The site on Cmr5, a CRISPR type III-B/RAMP module-associated protein from Cyanophyceae, poses a problem of mixed chemistry. Its largely helical surface sets aromatic rings and small alanines among acidic and basic side chains. A binder has to cover nonpolar surface while leaving the neighbouring charges either a partner or access to water.

The target sequence, which may be one domain of the protein, is: MTVQVFDPRALAEPVYDTLSKLRQEYDKALANNIINKEQRDSHLKEQKNQAVELYTYLATWGLMRLKAEELALNKKNLNSNSSIKERVETSQYGKLEVVREFFECLKKLIPDSENKLELRNLSKMDVDEYLGIMGLGLAIAQEFSFWATAIYYDIKGDE

The starting design, a minibinder of 88 residues, is: SNYYYSFNDKEFVKQIRQRVKLFYYIVEELSKDGKDSEEVKELLKIADKIQDIMEKNDDDDLDEETFEEILKGMVKFMQLLLKLLKKQ

In silico complex, binder last:
Amino acid sequence: MTVQVFDPRALAEPVYDTLSKLRQEYDKALANNIINKEQRDSHLKEQKNQAVELYTYLATWGLMRLKAEELALNKKNLNSNSSIKERVETSQYGKLEVVREFFECLKKLIPDSENKLELRNLSKMDVDEYLGIMGLGLAIAQEFSFWATAIYYDIKGDE
Amino acid sequence: SNYYYSFNDKEFVKQIRQRVKLFYYIVEELSKDGKDSEEVKELLKIADKIQDIMEKNDDDDLDEETFEEILKGMVKFMQLLLKLLKKQ
């Protein structure tokens, strides 16, 4: 086994690319005066906090609990097409964005992924398959924690 | 408490070292694919700078400014890499 984690041709690595794009959207909104610095920083803090905690959350509670958390966070049915102002004004939306992107990254690594990661299908999944997907999820979560530390270095998380 | 990376965590420094090794493998692979562009040379230069910083400092003595410099370099590497991959 090599020391590298990724195939170089796959180095538009979903985790780095996803977190970088999530941040950049709000940085651009600040630069264009759509939101102010306090709004941007508060939203990025939500993203950072969720991403750096993702490994521990997954290791402690599992994929089913994380998927349930995704559903619970989506109280206002916002998505990436919602206005930037609405997104930053909605508490915990930054956390929801990160959880959504985690599952999108995980989907890319499993065959026939589209419905497997829905809560009802996780609950019925064969134990060996579930544990295999958990292993992939933990690896992805570790990448989220690492790259969030690097990408959001200037944003203070919860102490 | 929750699992977090910190600037002085020996495990986090180990993760940085593993990723710097990956950066060098990425540069090598890009060079093999005939990508001898200025971007590939710049990627190598960034990796070399990070490696030099880490060689000049003990893992236990990295201060916040040094961690920030390393992390900024790693982000710059990925930014340039993603730009290069989009050209293809």

The binder meets the target with its N-terminal loop and helices 1 and 3. Each round makes one or more mutations in the incumbent, the best design so far, and is judged against it. All structures and binding effects described here are predicted by computation, and none is measured in a laboratory.

## Round 1: Positions 19, 68 and 72

Arg19→Lys in helix 1, with Glu68→Gln and Lys72→Arg in helix 3, leaves computed binding about the same. Lys19 keeps the arginine's salt bridge to target Glu143 and its contact with target Phe146, and also reaches target Trp147. Gln68 lies against target Tyr153 as the glutamate does, whereas Arg72 loses the lysine's steady contact with that ring. These conservative exchanges are tolerated as a group, and the starting design remains the incumbent.

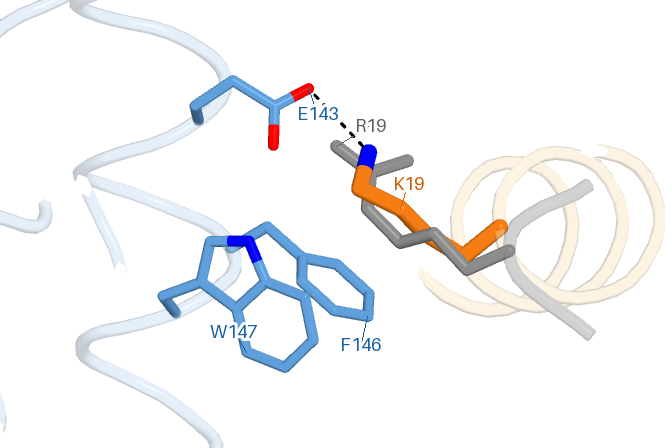
Arg19→Lys with target Glu143, Phe146 and Trp147, showing the old side chain in gray, the new one in orange and target residues in blue. Throughout, dashed lines are the polar contacts of just the one model drawn; the text follows the consensus of the predictions, so the two can differ.

## Round 2: Position 72

With Lys72→Met, the design is expected to be a weaker binder and is set aside. The lysine rests against target Tyr153, but the mutant cannot be placed reliably, so its contacts are unknown. Since arginine is tolerated in round 1 without that contact, the loss of charge or polarity may be what matters.

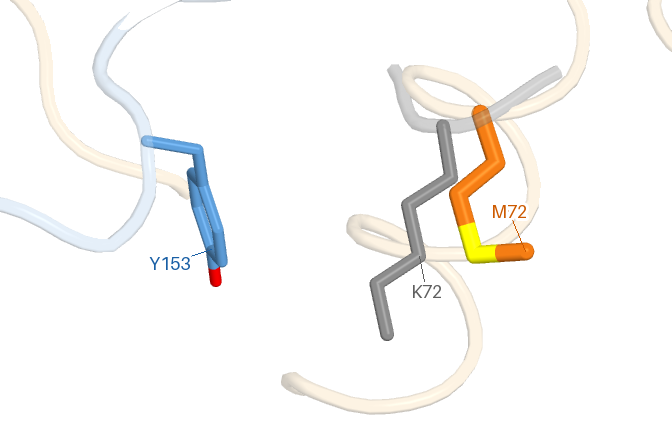
Lys72→Met with target Tyr153.

## Round 3: Position 86

Lys86→Arg, near the end of helix 3, makes little difference to computed binding. The lysine has no steady partner, while the arginine forms a salt bridge with target Asp17 and approaches the positive charge of target Lys21. Attraction and repulsion may cancel, and the incumbent stands.

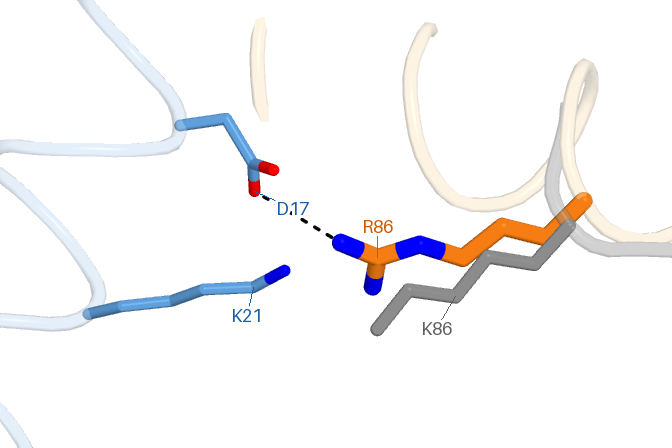
Lys86→Arg with target Asp17 and Lys21.

## Round 4: Position 25

Computed binding holds level after Tyr25→Lys in helix 1. The tyrosine makes no consistent contact, whereas the lysine lies against target Phe6. The added contact brings no evident benefit, and the binder keeps Tyr25.

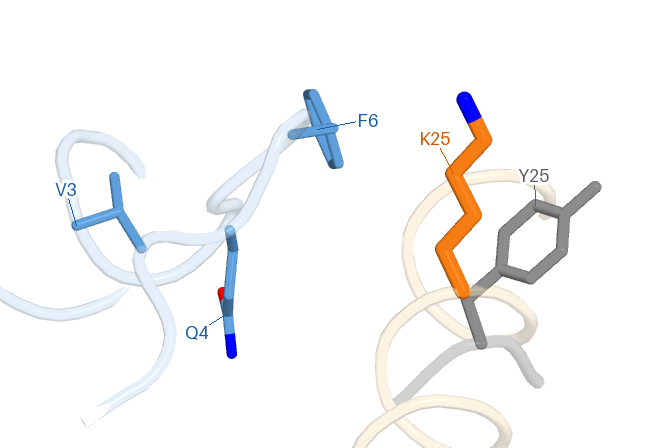
Tyr25→Lys with target Val3, Gln4 and Phe6.

## Round 5: Positions 3, 71 and 82

Tyr3→Arg in the loop joins Leu71→Asn and Leu82→Ile in helix 3, and computed binding goes down. In the incumbent, Tyr3 touches target Tyr55 and has a backbone hydrogen bond with target Thr56. Binder Leu71 covers target Ala150, and binder Leu82 spans target Ala12, Tyr16 and Asp17. The mutant has no dependable bound arrangement, and with three contact points altered together, the loss cannot be assigned to one. None of the mutations is kept.

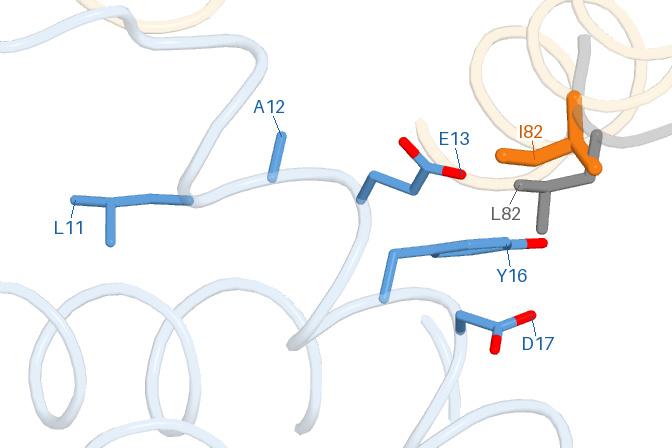
Leu82→Ile with target Leu11, Ala12, Glu13, Tyr16 and Asp17.

## Round 6: Position 68

The Glu68→Leu mutant is expected to be a weaker binder and is dropped. The glutamate leans on target Tyr153, and how the mutant sits on the target is uncertain. Leucine might seem a natural partner for an aromatic ring, but the tolerance of glutamine in round 1 suggests that this position prefers a polar side chain, charged or not.

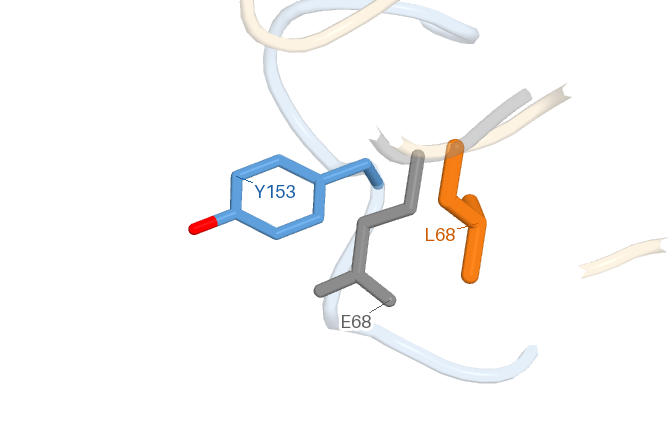
Glu68→Leu with target Tyr153.

## Round 7: Position 4

Tyr4→Leu, in the N-terminal loop, leaves computed binding essentially unchanged. The leucine retains the tyrosine's contact with target Val52 and adds target Lys48 and Gly157, while binder Tyr5 loses touch with target Ser145. The loop appears to trade contacts of similar worth, and the incumbent stays.

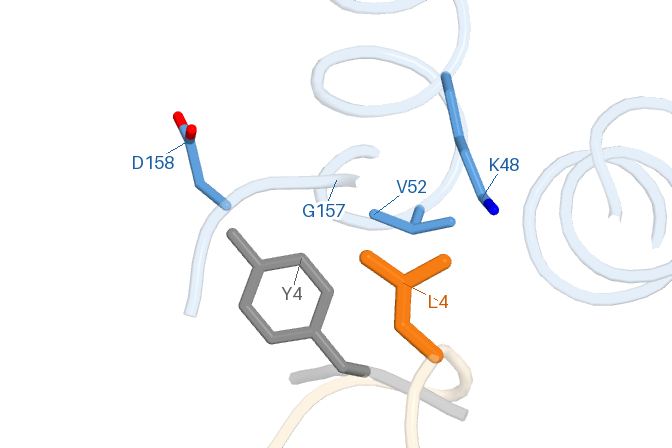
Tyr4→Leu with target Lys48, Val52, Gly157 and Asp158, with the old binder superimposed on the new pose.

## Round 8: Position 19

With Arg19→His, computed binding goes up sharply. The salt bridge to target Glu143 gives way to a hydrogen bond, and the histidine nestles against target Glu143, Phe146 and Trp147. The binder shifts, and more of helix 1 engages: its Gln15 meets target Gln142, its Leu22 target Arg9, and its Phe23 target Trp147.

Lysine also reaches target Trp147 in round 1, so that contact alone is an unlikely explanation. More plausibly, the compact imidazole ring fits beside the aromatics and satisfies the carboxylate while allowing the helix to seat better. This mutant becomes the incumbent.

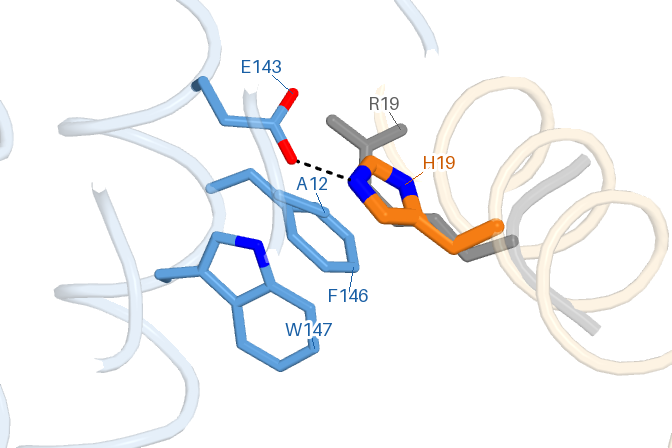
Arg19→His with target Ala12, Glu143, Phe146 and Trp147.

## Round 9: Positions 3, 19 and 75

A design carrying Tyr3→Phe, His19→Lys and Val75→Ile is expected to be a much weaker binder. Binder Tyr3 has no steady contact in the incumbent, while Phe3 finds target Tyr153. In helix 3, Ile75 keeps the valine's contact with target Tyr16 but loses target Ala150. Lys19 restores the salt bridge to target Glu143 and still touches target Phe146 and Trp147, yet binder Gln15, Phe23 and Leu71 part from target Gln142, Trp147 and Thr149, respectively.

Given round 8, removal of the histidine is the likeliest cause, although this round does not isolate it. The incumbent is retained.

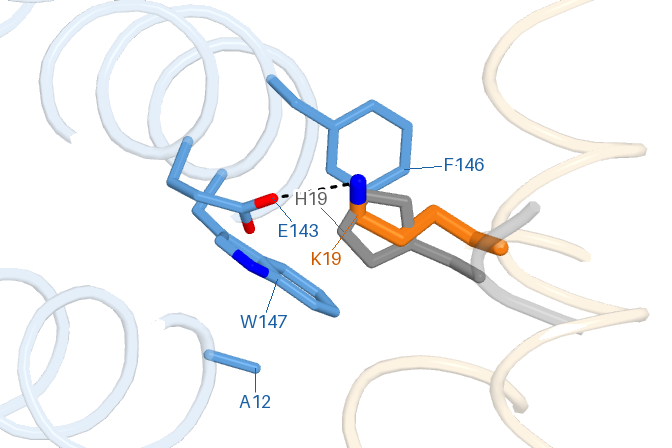
His19→Lys with target Ala12, Glu143, Phe146 and Trp147.

## Round 10: Positions 3, 75 and 82

Tyr3→Arg, Val75→Ile and Leu82→Lys together send computed binding far down, and all are discarded. In the incumbent, Tyr3 lacks a steady partner, Val75 touches target Tyr16 and Ala150, and Leu82 lies across target Glu13, Tyr16 and Asp17. No trustworthy complex emerges for the mutant. Despite the nearby acids, lysine may be a poor substitute for the leucine's shape against the tyrosine ring. However, both mutations of Leu82, here and in round 5, come with Tyr3→Arg, so the cause stays open.

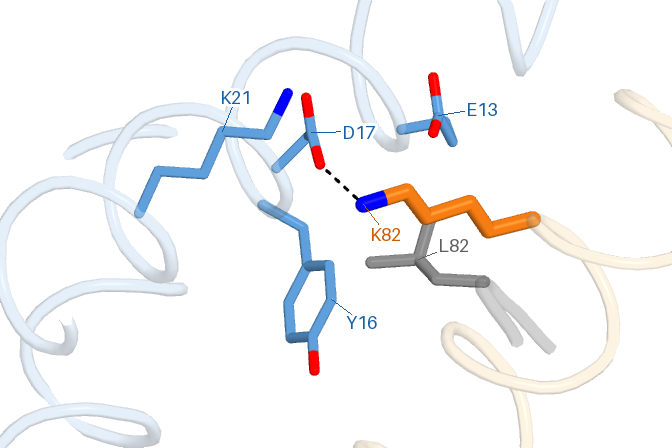
Leu82→Lys with target Glu13, Tyr16, Asp17 and Lys21.

## Round 11: Position 7

After Phe7→Pro in the loop, the design is expected to bind about as well as the incumbent. Neither side chain touches the target consistently. Binder Gln15 and Leu71 lose their contacts with target Gln142 and Thr149, which suggests that these two contribute little. The proline is not carried forward.

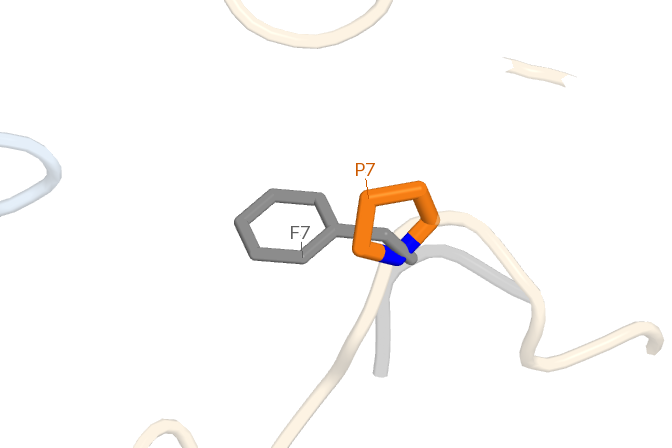
Phe7→Pro, with no target residue near enough to be drawn.

## Round 12: Positions 22, 54 and 79

Leu22→Asp, Met54→Leu and Gln79→Asp, one in each helix, give what is expected to be a stronger binder. Asp22 lies against target Arg9 as the leucine does, now with a complementary charge, though no salt bridge appears. Position 54 has no steady contact before or after. Where Gln79 only grazes target Tyr16, Asp79 rests against it and forms a hydrogen bond, a natural pairing of carboxylate and phenol.

Binder Val75 also gains a backbone hydrogen bond to target Tyr16, while binder Gln15 leaves target Gln142. Better engagement of the tyrosine is a plausible source of the gain, but no mutation is tested alone. All three enter the incumbent.

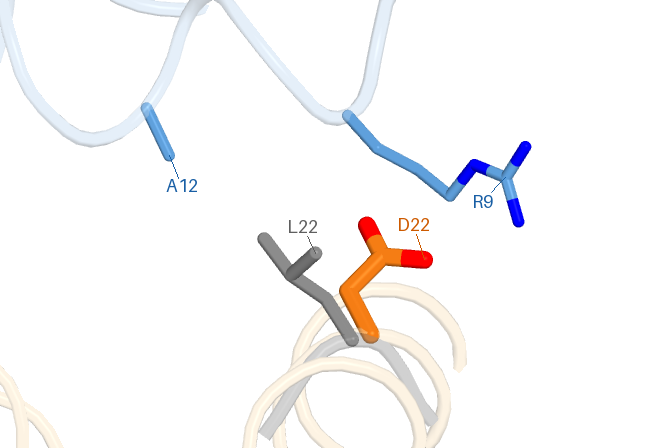
Leu22→Asp with target Arg9 and Ala12.

## Round 13: Positions 16, 71 and 75

When Ile16→Val in helix 1 accompanies Leu71→Ser and Val75→Ile in helix 3, computed binding goes up. Val16 preserves the contact with target Phe146. Ser71 keeps target Ala150 and exchanges target Thr149 for Tyr153. Ile75 maintains its packing and backbone hydrogen bond with target Tyr16, and reaches target Ile151 and Tyr153 in place of Ala150. Binder Phe67 now meets target Thr149 and Tyr153, while binder Phe23 and Met78 lose target Trp147 and Ala12, respectively.

Val75→Ile also occurs in two much poorer designs, so its effect either depends on context or is outweighed there. A smaller residue at 71 may make room for the larger ones a helical turn to either side. The three mutations are carried forward together.

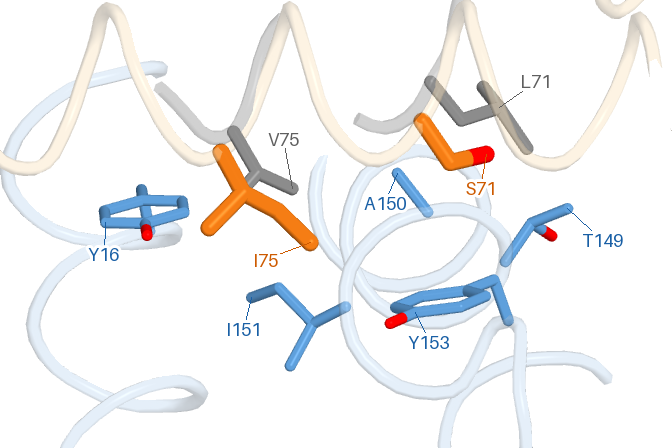
Val75→Ile and Leu71→Ser with target Tyr16, Thr149, Ala150, Ile151 and Tyr153.

## Round 14: Position 41

Lys41→Gln has no appreciable effect on computed binding. Neither side chain at this helix 2 position makes a lasting contact with the target, and the incumbent is unchanged.

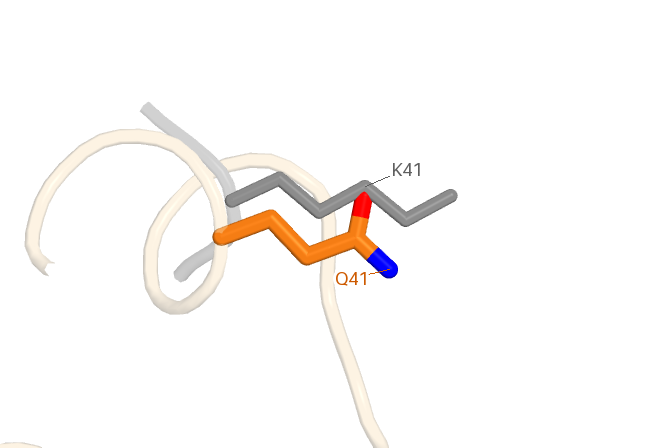
Lys41→Gln, with no target residue within drawing range.

## Round 15: Position 12

Phe12→Pro in helix 1 drives computed binding steeply down. The phenylalanine lies against target Phe146 and Thr149, and the mutant's placement is unresolved. Proline removes the aromatic surface and lacks the backbone NH used in helical hydrogen bonding, so both packing and helix shape may suffer. The binder keeps Phe12.

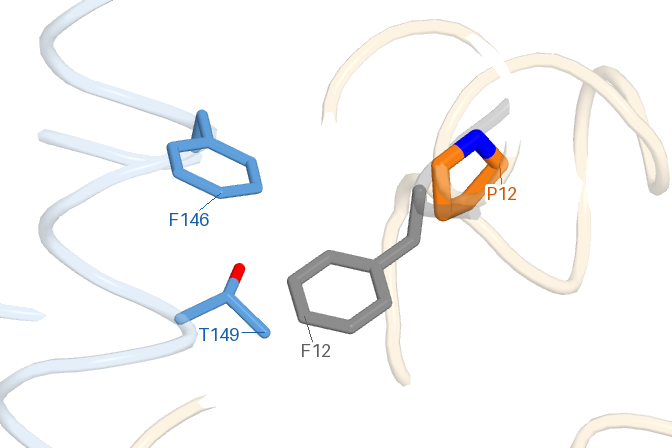
Phe12→Pro with target Phe146 and Thr149.

## Round 16: Position 22

The Asp22→Glu mutant is expected to be neither a clearly stronger nor a clearly weaker binder. Both acids lie against target Arg9, whose flexible side chain may accommodate the extra methylene. The incumbent stands.

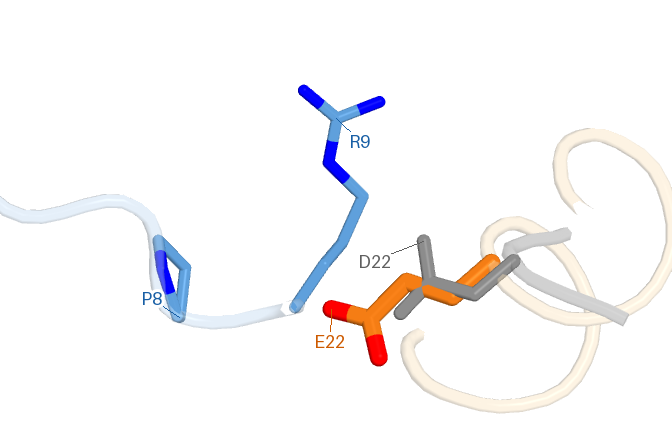
Asp22→Glu with target Pro8 and Arg9.

## The resulting design

The overall best is the design from round 13, which carries Ile16→Val, Arg19→His, Leu22→Asp, Met54→Leu, Leu71→Ser, Val75→Ile and Gln79→Asp. Its interface is predicted with confidence, and it is expected to be a much stronger binder than the starting design.

Its sequence is: SNYYYSFNDKEFVKQVRQHVKDFYYIVEELSKDGKDSEEVKELLKIADKIQDILEKNDDDDLDEETFEEISKGMIKFMDLLLKLLKKQ

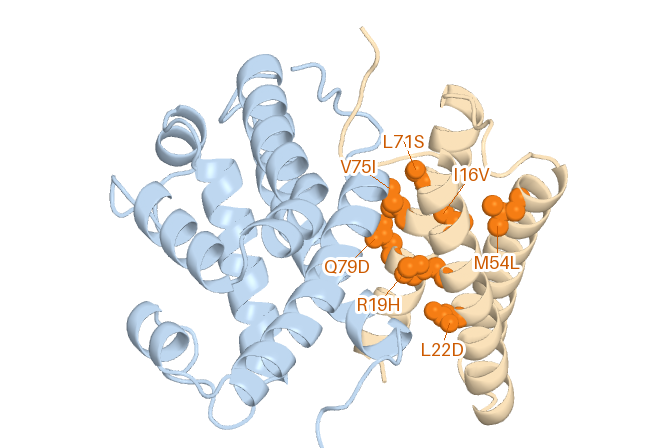
The whole final complex, with the target in pale blue, the binder in pale orange and the side chains that differ from the start as orange spheres.

## What the target asks of a binder

The predictions favor two helices that cover the target's aromatic rings and supply hydrogen bonds alongside them. In helix 1, the clearest preference is for histidine at 19, hydrogen bonded to target Glu143 and set against target Phe146 and Trp147. Binder Phe12, Val16, Met74 and Met78 add nonpolar cover to that aromatic pair. Either acid serves at binder position 22, beside target Arg9.

In helix 3, the favored arrangement surrounds target Tyr16 with nonpolar Ile75, Met78 and Leu82 and a hydrogen bond acceptor, Asp79. Target Tyr153 is met by binder Phe67, Ile75, a small Ser71 and polar side chains at 68 and 72. Support for the new residues at 16, 22, 71, 75 and 79 comes from combined mutations.

The predictions argue against long cationic side chains at binder position 19 despite their salt bridge, proline at 12, and nonpolar replacements at 68 or 72. Replacing Leu82 while placing arginine at 3 is also unfavorable. Single mutations at positions 4, 7, 25, 41 and 86 leave computed binding about level, even where they add a contact.